# Designing a minibinder against a Calx-beta domain-containing protein

The starting design was a 77-residue minibinder that set its first two strands and second helix against a Calx-beta domain-containing protein from Flavobacteriales. All structures and outcomes here were computed, not measured, and real binding may differ.

Target sequence: MKKIINYIMVGILVSFAYNCEEDLPSGSTNYVTFETSPSGFTVDKDGTTTKDINVYTGNKTGSARTFNVSVDASSTLGASYSVPSTVTIPANSNVGALSVSVTDDDTLEFVPQTIVLNIEESASIDSGGSLVINVTEECPGTLVQFFLDLDTWPDETTWEIYDLSGTPTVIFSGGPYNNPADDFANLFFEFCLLPGDYGVVVYDSYGDGGPTYSVKAGATTLVGSTTLGGSSSSNTFTIE

Starting design: MKKFKLLGAKEYEGDIWFKFKDSDGKEFYVYVSDDNIVYIAYEENGELINMDSYIEISPNAQKDIDKVLEKIDEKGI

Here is the predicted structure of the unmutated complex.
């Protein structure tokens, strides 16, 4: 379809009924709504990220206008965030900006959490419904998946991930697990790793082996499926 | 008189279009230009396609979407 906009001409009498300069009539409903489908919100690791959300009004007025904003209880984001309680539309404008900030913490994941926003309605304000903002943590490196399949003795299994760039240092660890509740559990852990050399070690405190593990980055296998045969198993991998 | 529900707004080719739903569930977009011209469109495959409507009213009334919606309702668009 071409972008040519066609019109049906309806004859309406054009009149010059001059008013003195005025604010727009107060007898009309203000249409006030967030921009539709803004892009997702990726928060800098260990930092604070701010995103401006556009708010549109159906008309312009000669004075600045302020509308109330609230965070809906259905929001799932656990990390610290800031949403202003109002948005201001400048004089002679139909666009305002709501600056939303999120600070990264240990609760923010690579799976989206949400902030749900409303514009407060009244007899004179009609809003376009809630806005859902999807929030995720930025991974400045590579998302790495560690798979750990426990045996019938999960209380004997522990594991460590090492950074090998200098003196080997444990950066992640887990276990032991619960016997019998975690018998044969298939565990999944995801880490954000910067380029470098790493190690994975899985331990069996009894020393007869049993657990199976692997390490991947998406479709790339970094450590192939490995079953412990004794008290420990270790492998190294590199993130490019 | 039909009731219109505001569903949202978006920028399309430099203009801000307000999306409405009428009581029959039909969705359409409204934009009132600084030149006091009403544009009415529907969305098809991500594009806004003109409904061939033109309403010229007093300058203050054209910047009031309520007045535009009232005119749309009177004409049965």

On binder strand 1, Lys5 formed a salt bridge with target Asp126, Leu6 lay against target Tyr31, Thr33 and residues 126–128, and Ala9 paired backbones with target Thr36. Strand 2 covered target Tyr31 and Tyr56 with Ile16, Phe18 and Phe20, while Ile65 and Asp66 of helix 2 also met target Tyr31.

1. Ile49Phe changed a strand 5 residue that grazed target Met1. Predicted recognition of the target improved, and this variant became the running best. Phe49 made no lasting contact, but the binder shifted and its Lys63 gained a salt bridge with target Glu21, so the benefit was probably indirect.

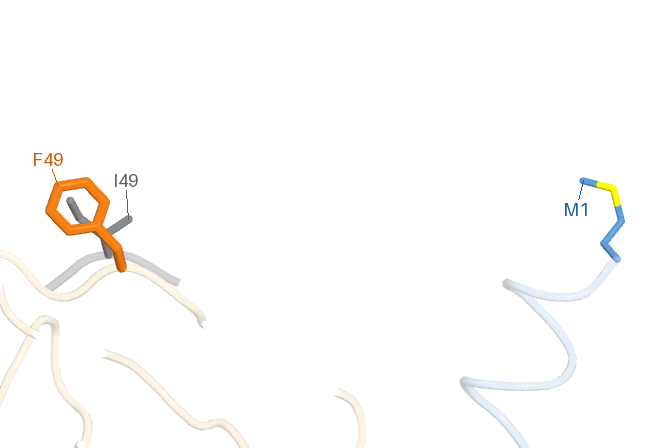
Ile49Phe beside target Met1, with the old side chain gray, the new one orange and target residues blue. These views use one predicted model apiece and draw its polar contacts as dashes; the text goes by what most predictions agree on, which may be fewer bonds.

2. Ala9Leu enlarged the strand 1 residue that hydrogen-bonded to target Thr36 and touched target Tyr56. The change greatly weakened modelled binding and was dropped. The binder could no longer be placed reliably, perhaps because leucine did not fit where the two backbones met.

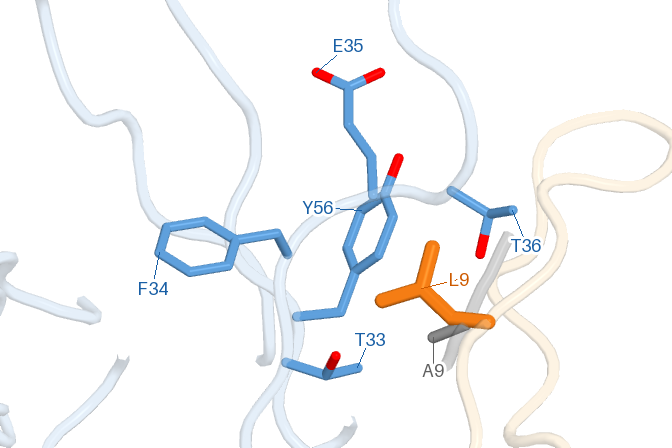
Ala9Leu, overlaid on the earlier pose, with target residues 33–36 and Tyr56.

3. Gly8Ala and Lys63Asn came together. Gly8 had skimmed target Thr33, Thr36 and Gly128, while Lys63 met target Glu21 and Glu22. In the prediction, the pair appeared to boost binding, and both were kept. Ala8 stayed in light contact, and Asn63 lay against target Asn59 and Lys60, hydrogen-bonding to the latter's backbone. In the shifted pose, binder Lys5 bridged to target Glu121 and Asp126. Either change could have been responsible.

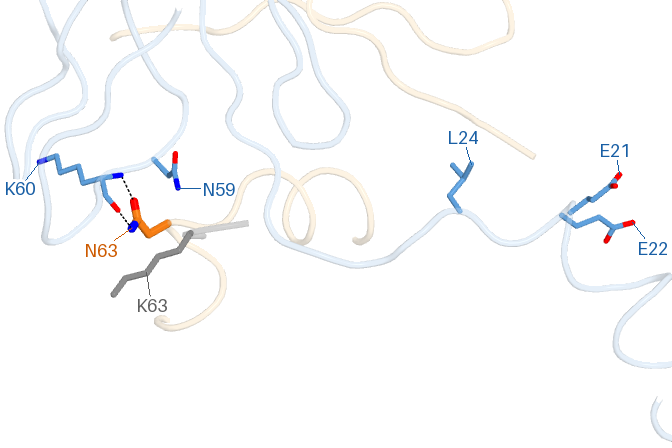
Lys63Asn with target Glu21, Glu22, Asn59 and Lys60.

4. Asp52Tyr and Ile57Pro altered loop residues with no stable target contact. With these changes, binding was expected to be far poorer, and neither was kept. No dependable pose emerged. The contacts did not explain this, though proline may have distorted the binder's loop.

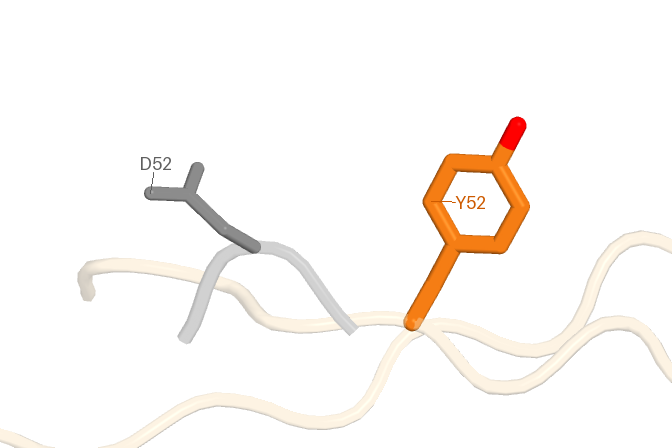
Asp52Tyr, overlaid on the earlier pose, with no target residue close enough to draw.

5. Ala9Glu, Phe20Asn and Ile65Asp replaced residues touching target Thr36 and Tyr56, target Tyr31, and target Tyr31 and Gly58, respectively. Predicted recognition was much poorer than in the running best, which stood. The binder's placement became uncertain, plausibly because polar groups are costly to bury where nonpolar ones had sat.

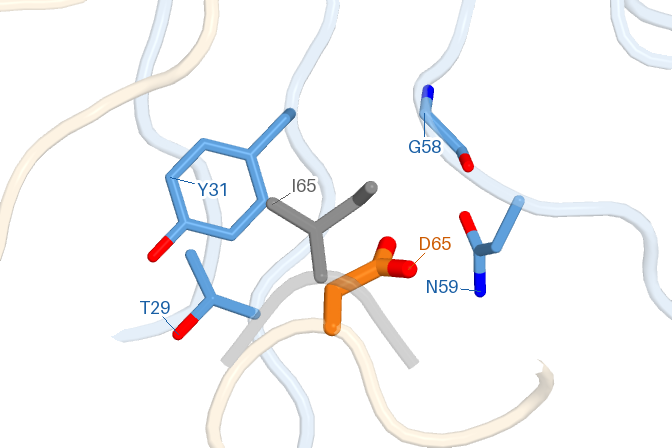
Ile65Asp, overlaid on the earlier pose, with target Thr29, Tyr31, Gly58 and Asn59.

6. Ala8Gln and Lys10Glu changed strand 1 residues that both brushed target Thr36. Together they sharply weakened computed binding and were discarded. There was no trustworthy pose to inspect. Glutamine may have crowded the backbone pairing, or glutamate may have been repelled by target Glu35.

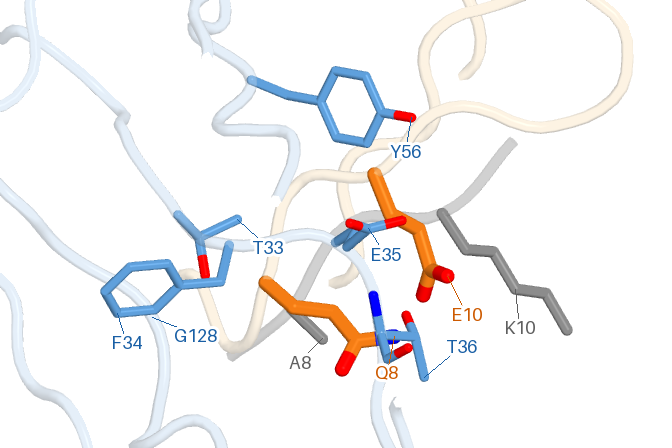
Ala8Gln and Lys10Glu, overlaid on the earlier pose, with target residues 33–36, Tyr56 and Gly128.

7. Trp17Tyr, Tyr29Trp and Ile65Phe were combined. Of the old residues, only Ile65 steadily touched the target, at Tyr31 and Gly58. The set appeared to improve modelled binding and was carried forward. Phe65 kept those partners, and the other two still made no firm contact. An aromatic ring may have covered this patch better, although its effect was not isolated.

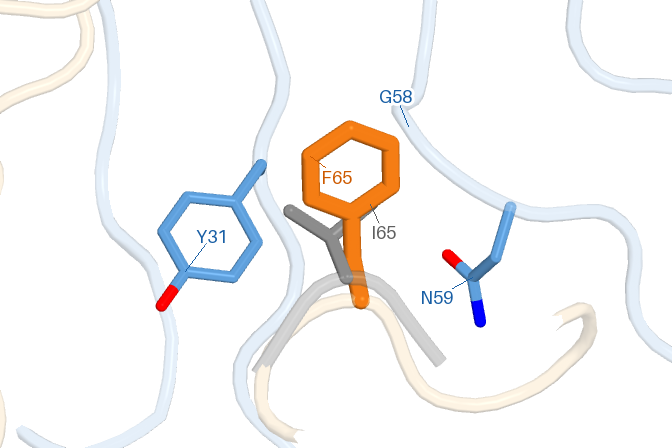
Ile65Phe with target Tyr31, Gly58 and Asn59, the old binder overlaid on the new pose.

8. Lys10His replaced a residue at the fringe of target Thr36 and Tyr56. With this change, binding was predicted to be comparable, and Lys10 stayed. The pose shifted and His10 only grazed target Thr36, suggesting that neither side chain contributed much.

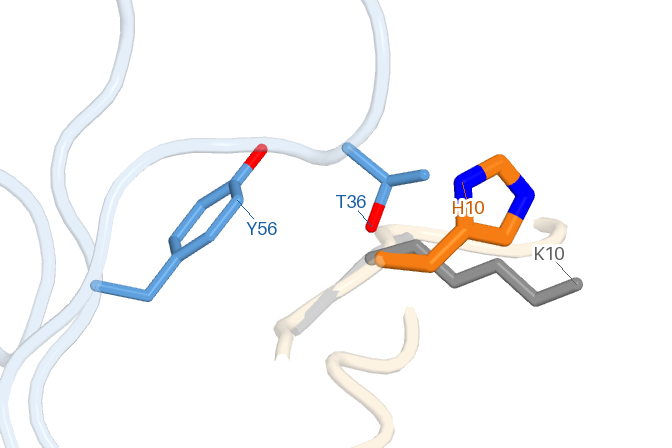
Lys10His with target Thr36 and Tyr56.

9. Phe49Ile and Ser53Tyr, at positions lacking steady contact, accompanied Phe65Trp, where phenylalanine rested on target Tyr31 and Gly58. Computed recognition improved over the running best, and all three were adopted. Only Trp65 engaged the target, keeping both partners, reaching Asn59 and hydrogen-bonding to the Gly58 backbone. Its larger ring and NH donor were a likely source of the gain, though the other changes may have contributed.

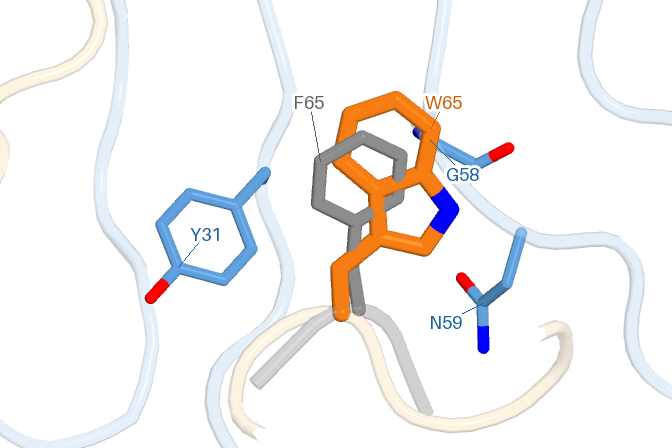
Phe65Trp with target Tyr31, Gly58 and Asn59.

10. Lys10Arg, Asn60Leu and Asp66Trp were made together. Lys10 had brushed target Thr36 and Tyr56, Asn60 had grazed target Glu22, and Asp66 had hydrogen-bonded to target Thr29 and Tyr31. The changes weakened predicted binding and were dropped. Arg10 remained peripheral, Leu60 lost touch, and Trp66 lay on target Ser26 and Gly27. Losing the aspartate's hydrogen bonds, along with that from binder Asp64 to target Ser28, probably outweighed the new contacts.

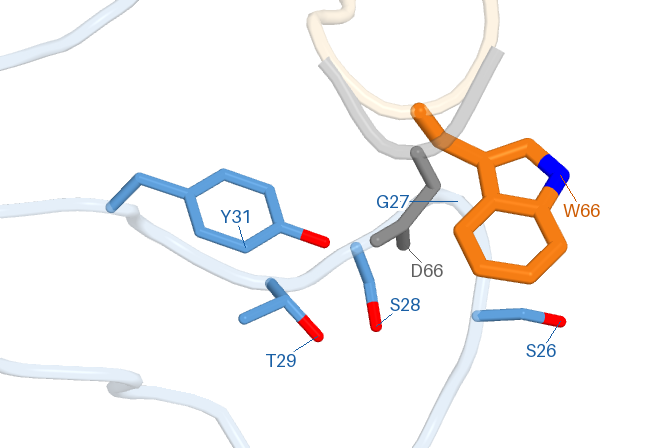
Asp66Trp with target residues 26–29 and Tyr31.

11. Trp65Ile restored the original residue where tryptophan met target Tyr31, Gly58 and Asn59. In the model, this appeared to compromise binding severely, so Trp65 stayed. Isoleucine still touched target Tyr31 and Gly58 but lost target Asn59 and the backbone hydrogen bond, and binder Asp64 let go of target Pro25 and Ser28. This lone change suggested that tryptophan supplied more than nonpolar contact and helped position its neighbour.

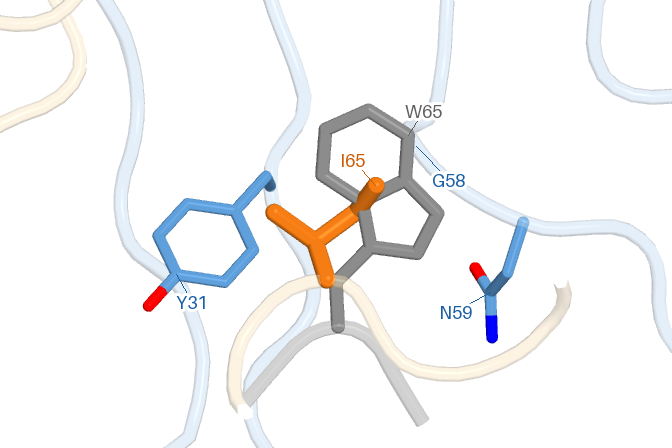
Trp65Ile with target Tyr31, Gly58 and Asn59.

12. Phe18Ile, Pro59Ile and Trp65Glu were combined. Phe18 had covered target residues 56–58, Pro59 had skimmed target Asn19, and Trp65 had held target Tyr31, Gly58 and Asn59. With these changes, binding was expected to be poorer, and the running best stood. Ile18 lost target Tyr56, Ile59 made no lasting contact, and Glu65 kept only target Tyr31 and Gly58. Binder Lys5 also lost its salt bridges. Removing the aromatic rings may have loosened the whole fit.

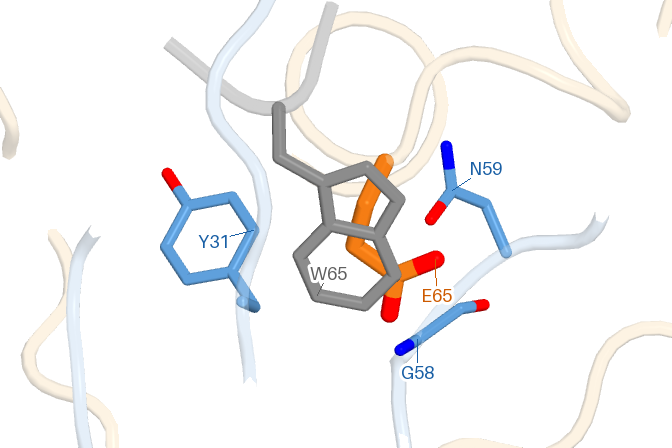
Trp65Glu with target Tyr31, Gly58 and Asn59.

13. Asp64Gly removed a loop side chain that leaned on target Pro25 and hydrogen-bonded to target Ser28. Predicted recognition was far poorer than in the running best, and Asp64 was retained. Gly64 held no contact, and binder Asn63 lost its backbone hydrogen bond to target Asn59. Both the missing side chain and glycine's flexibility could have mattered.

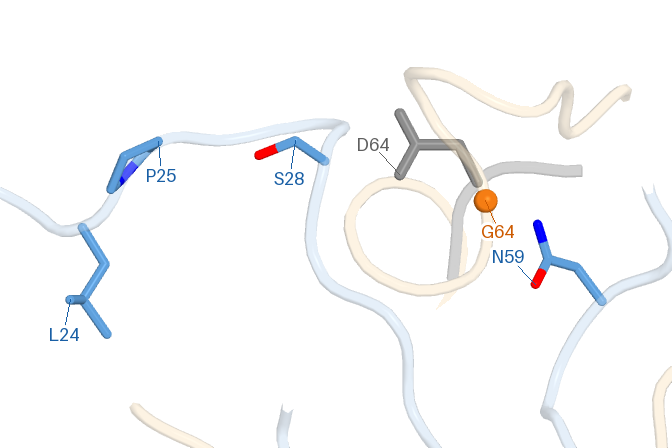
Asp64Gly with target Leu24, Pro25, Ser28 and Asn59.

14. Leu6Tyr, Ala8Ser and Glu11Leu all fell on strand 1. Leu6 had nestled among target residues 31–33, Asp126 and Gly128, Ala8 had brushed target Thr33 and Thr36, and Glu11 had grazed target Tyr56. The set greatly weakened modelled binding and was discarded. The binder took a different pose, with Tyr6 on target Leu24 and Pro25 and Leu11 on target Tyr56. Tyrosine may have been too large for leucine's site.

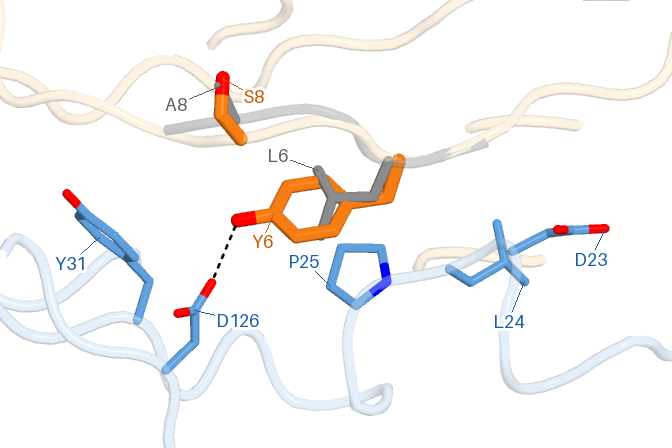
Leu6Tyr and Ala8Ser with target Leu24, Pro25, Tyr31 and Asp126, the old binder overlaid on the new pose.

15. Leu6Ala, Phe18Met and Asp66Leu changed the residues meeting target positions 31–33, target positions 56–58, and target Thr29 and Tyr31, respectively. They appeared to compromise predicted binding heavily and were not kept. Ala6 retained only target Tyr31 and the backbone hydrogen bond to target Asp126, Met18 kept its partners and added target Tyr31, and Leu66 made no hydrogen bonds. The losses at binder positions 6 and 66 seemed the likelier causes.

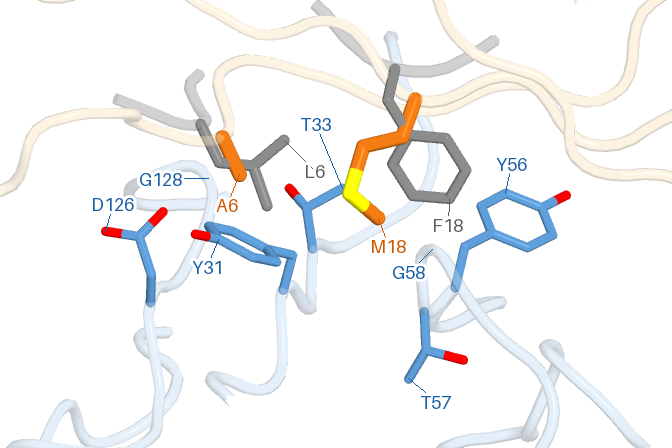
Leu6Ala and Phe18Met with target Tyr31, Thr33, Tyr56, Gly58 and Asp126.

The best design overall was variant 9, predicted to bind far better than the start. It carried Gly8Ala, Trp17Tyr, Tyr29Trp, Ser53Tyr, Lys63Asn and Ile65Trp.

Final design: MKKFKLLAAKEYEGDIYFKFKDSDGKEFWVYVSDDNIVYIAYEENGELINMDYYIEISPNAQNDWDKVLEKIDEKGI

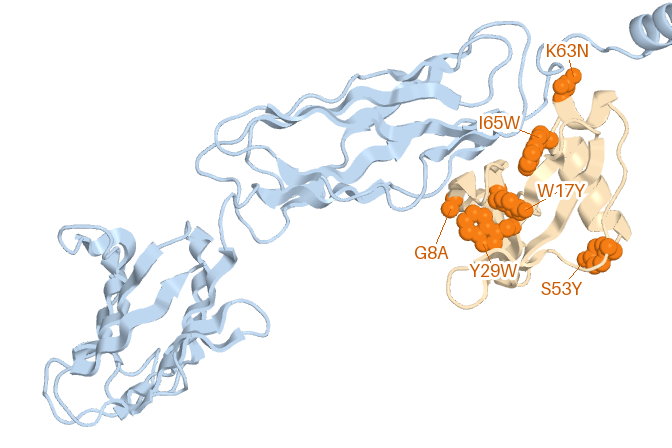
The final complex, with the target pale blue, the binder pale orange and side chains differing from the start as orange spheres.

The predictions favored a binder that surrounded target Tyr31 with Leu6, Phe20, Trp65 and Leu69, and covered target Tyr56 with Ala9, Ile16 and Phe18. Single changes gave the clearest support to a small residue at binder position 9, aspartate at 64 facing target Ser28, and tryptophan at 65 bonding to the target Gly58 backbone. Evidence was less direct for binder Asp66 bonding to target Thr29 and Tyr31, and for a positive charge at binder position 5 facing target Glu121 and Asp126. The predictions disfavored bulk at binder positions 8 and 9, resizing Leu6, placing polar residues at the nonpolar contacts, and removing the hydrogen-bonding side chains at positions 64–66.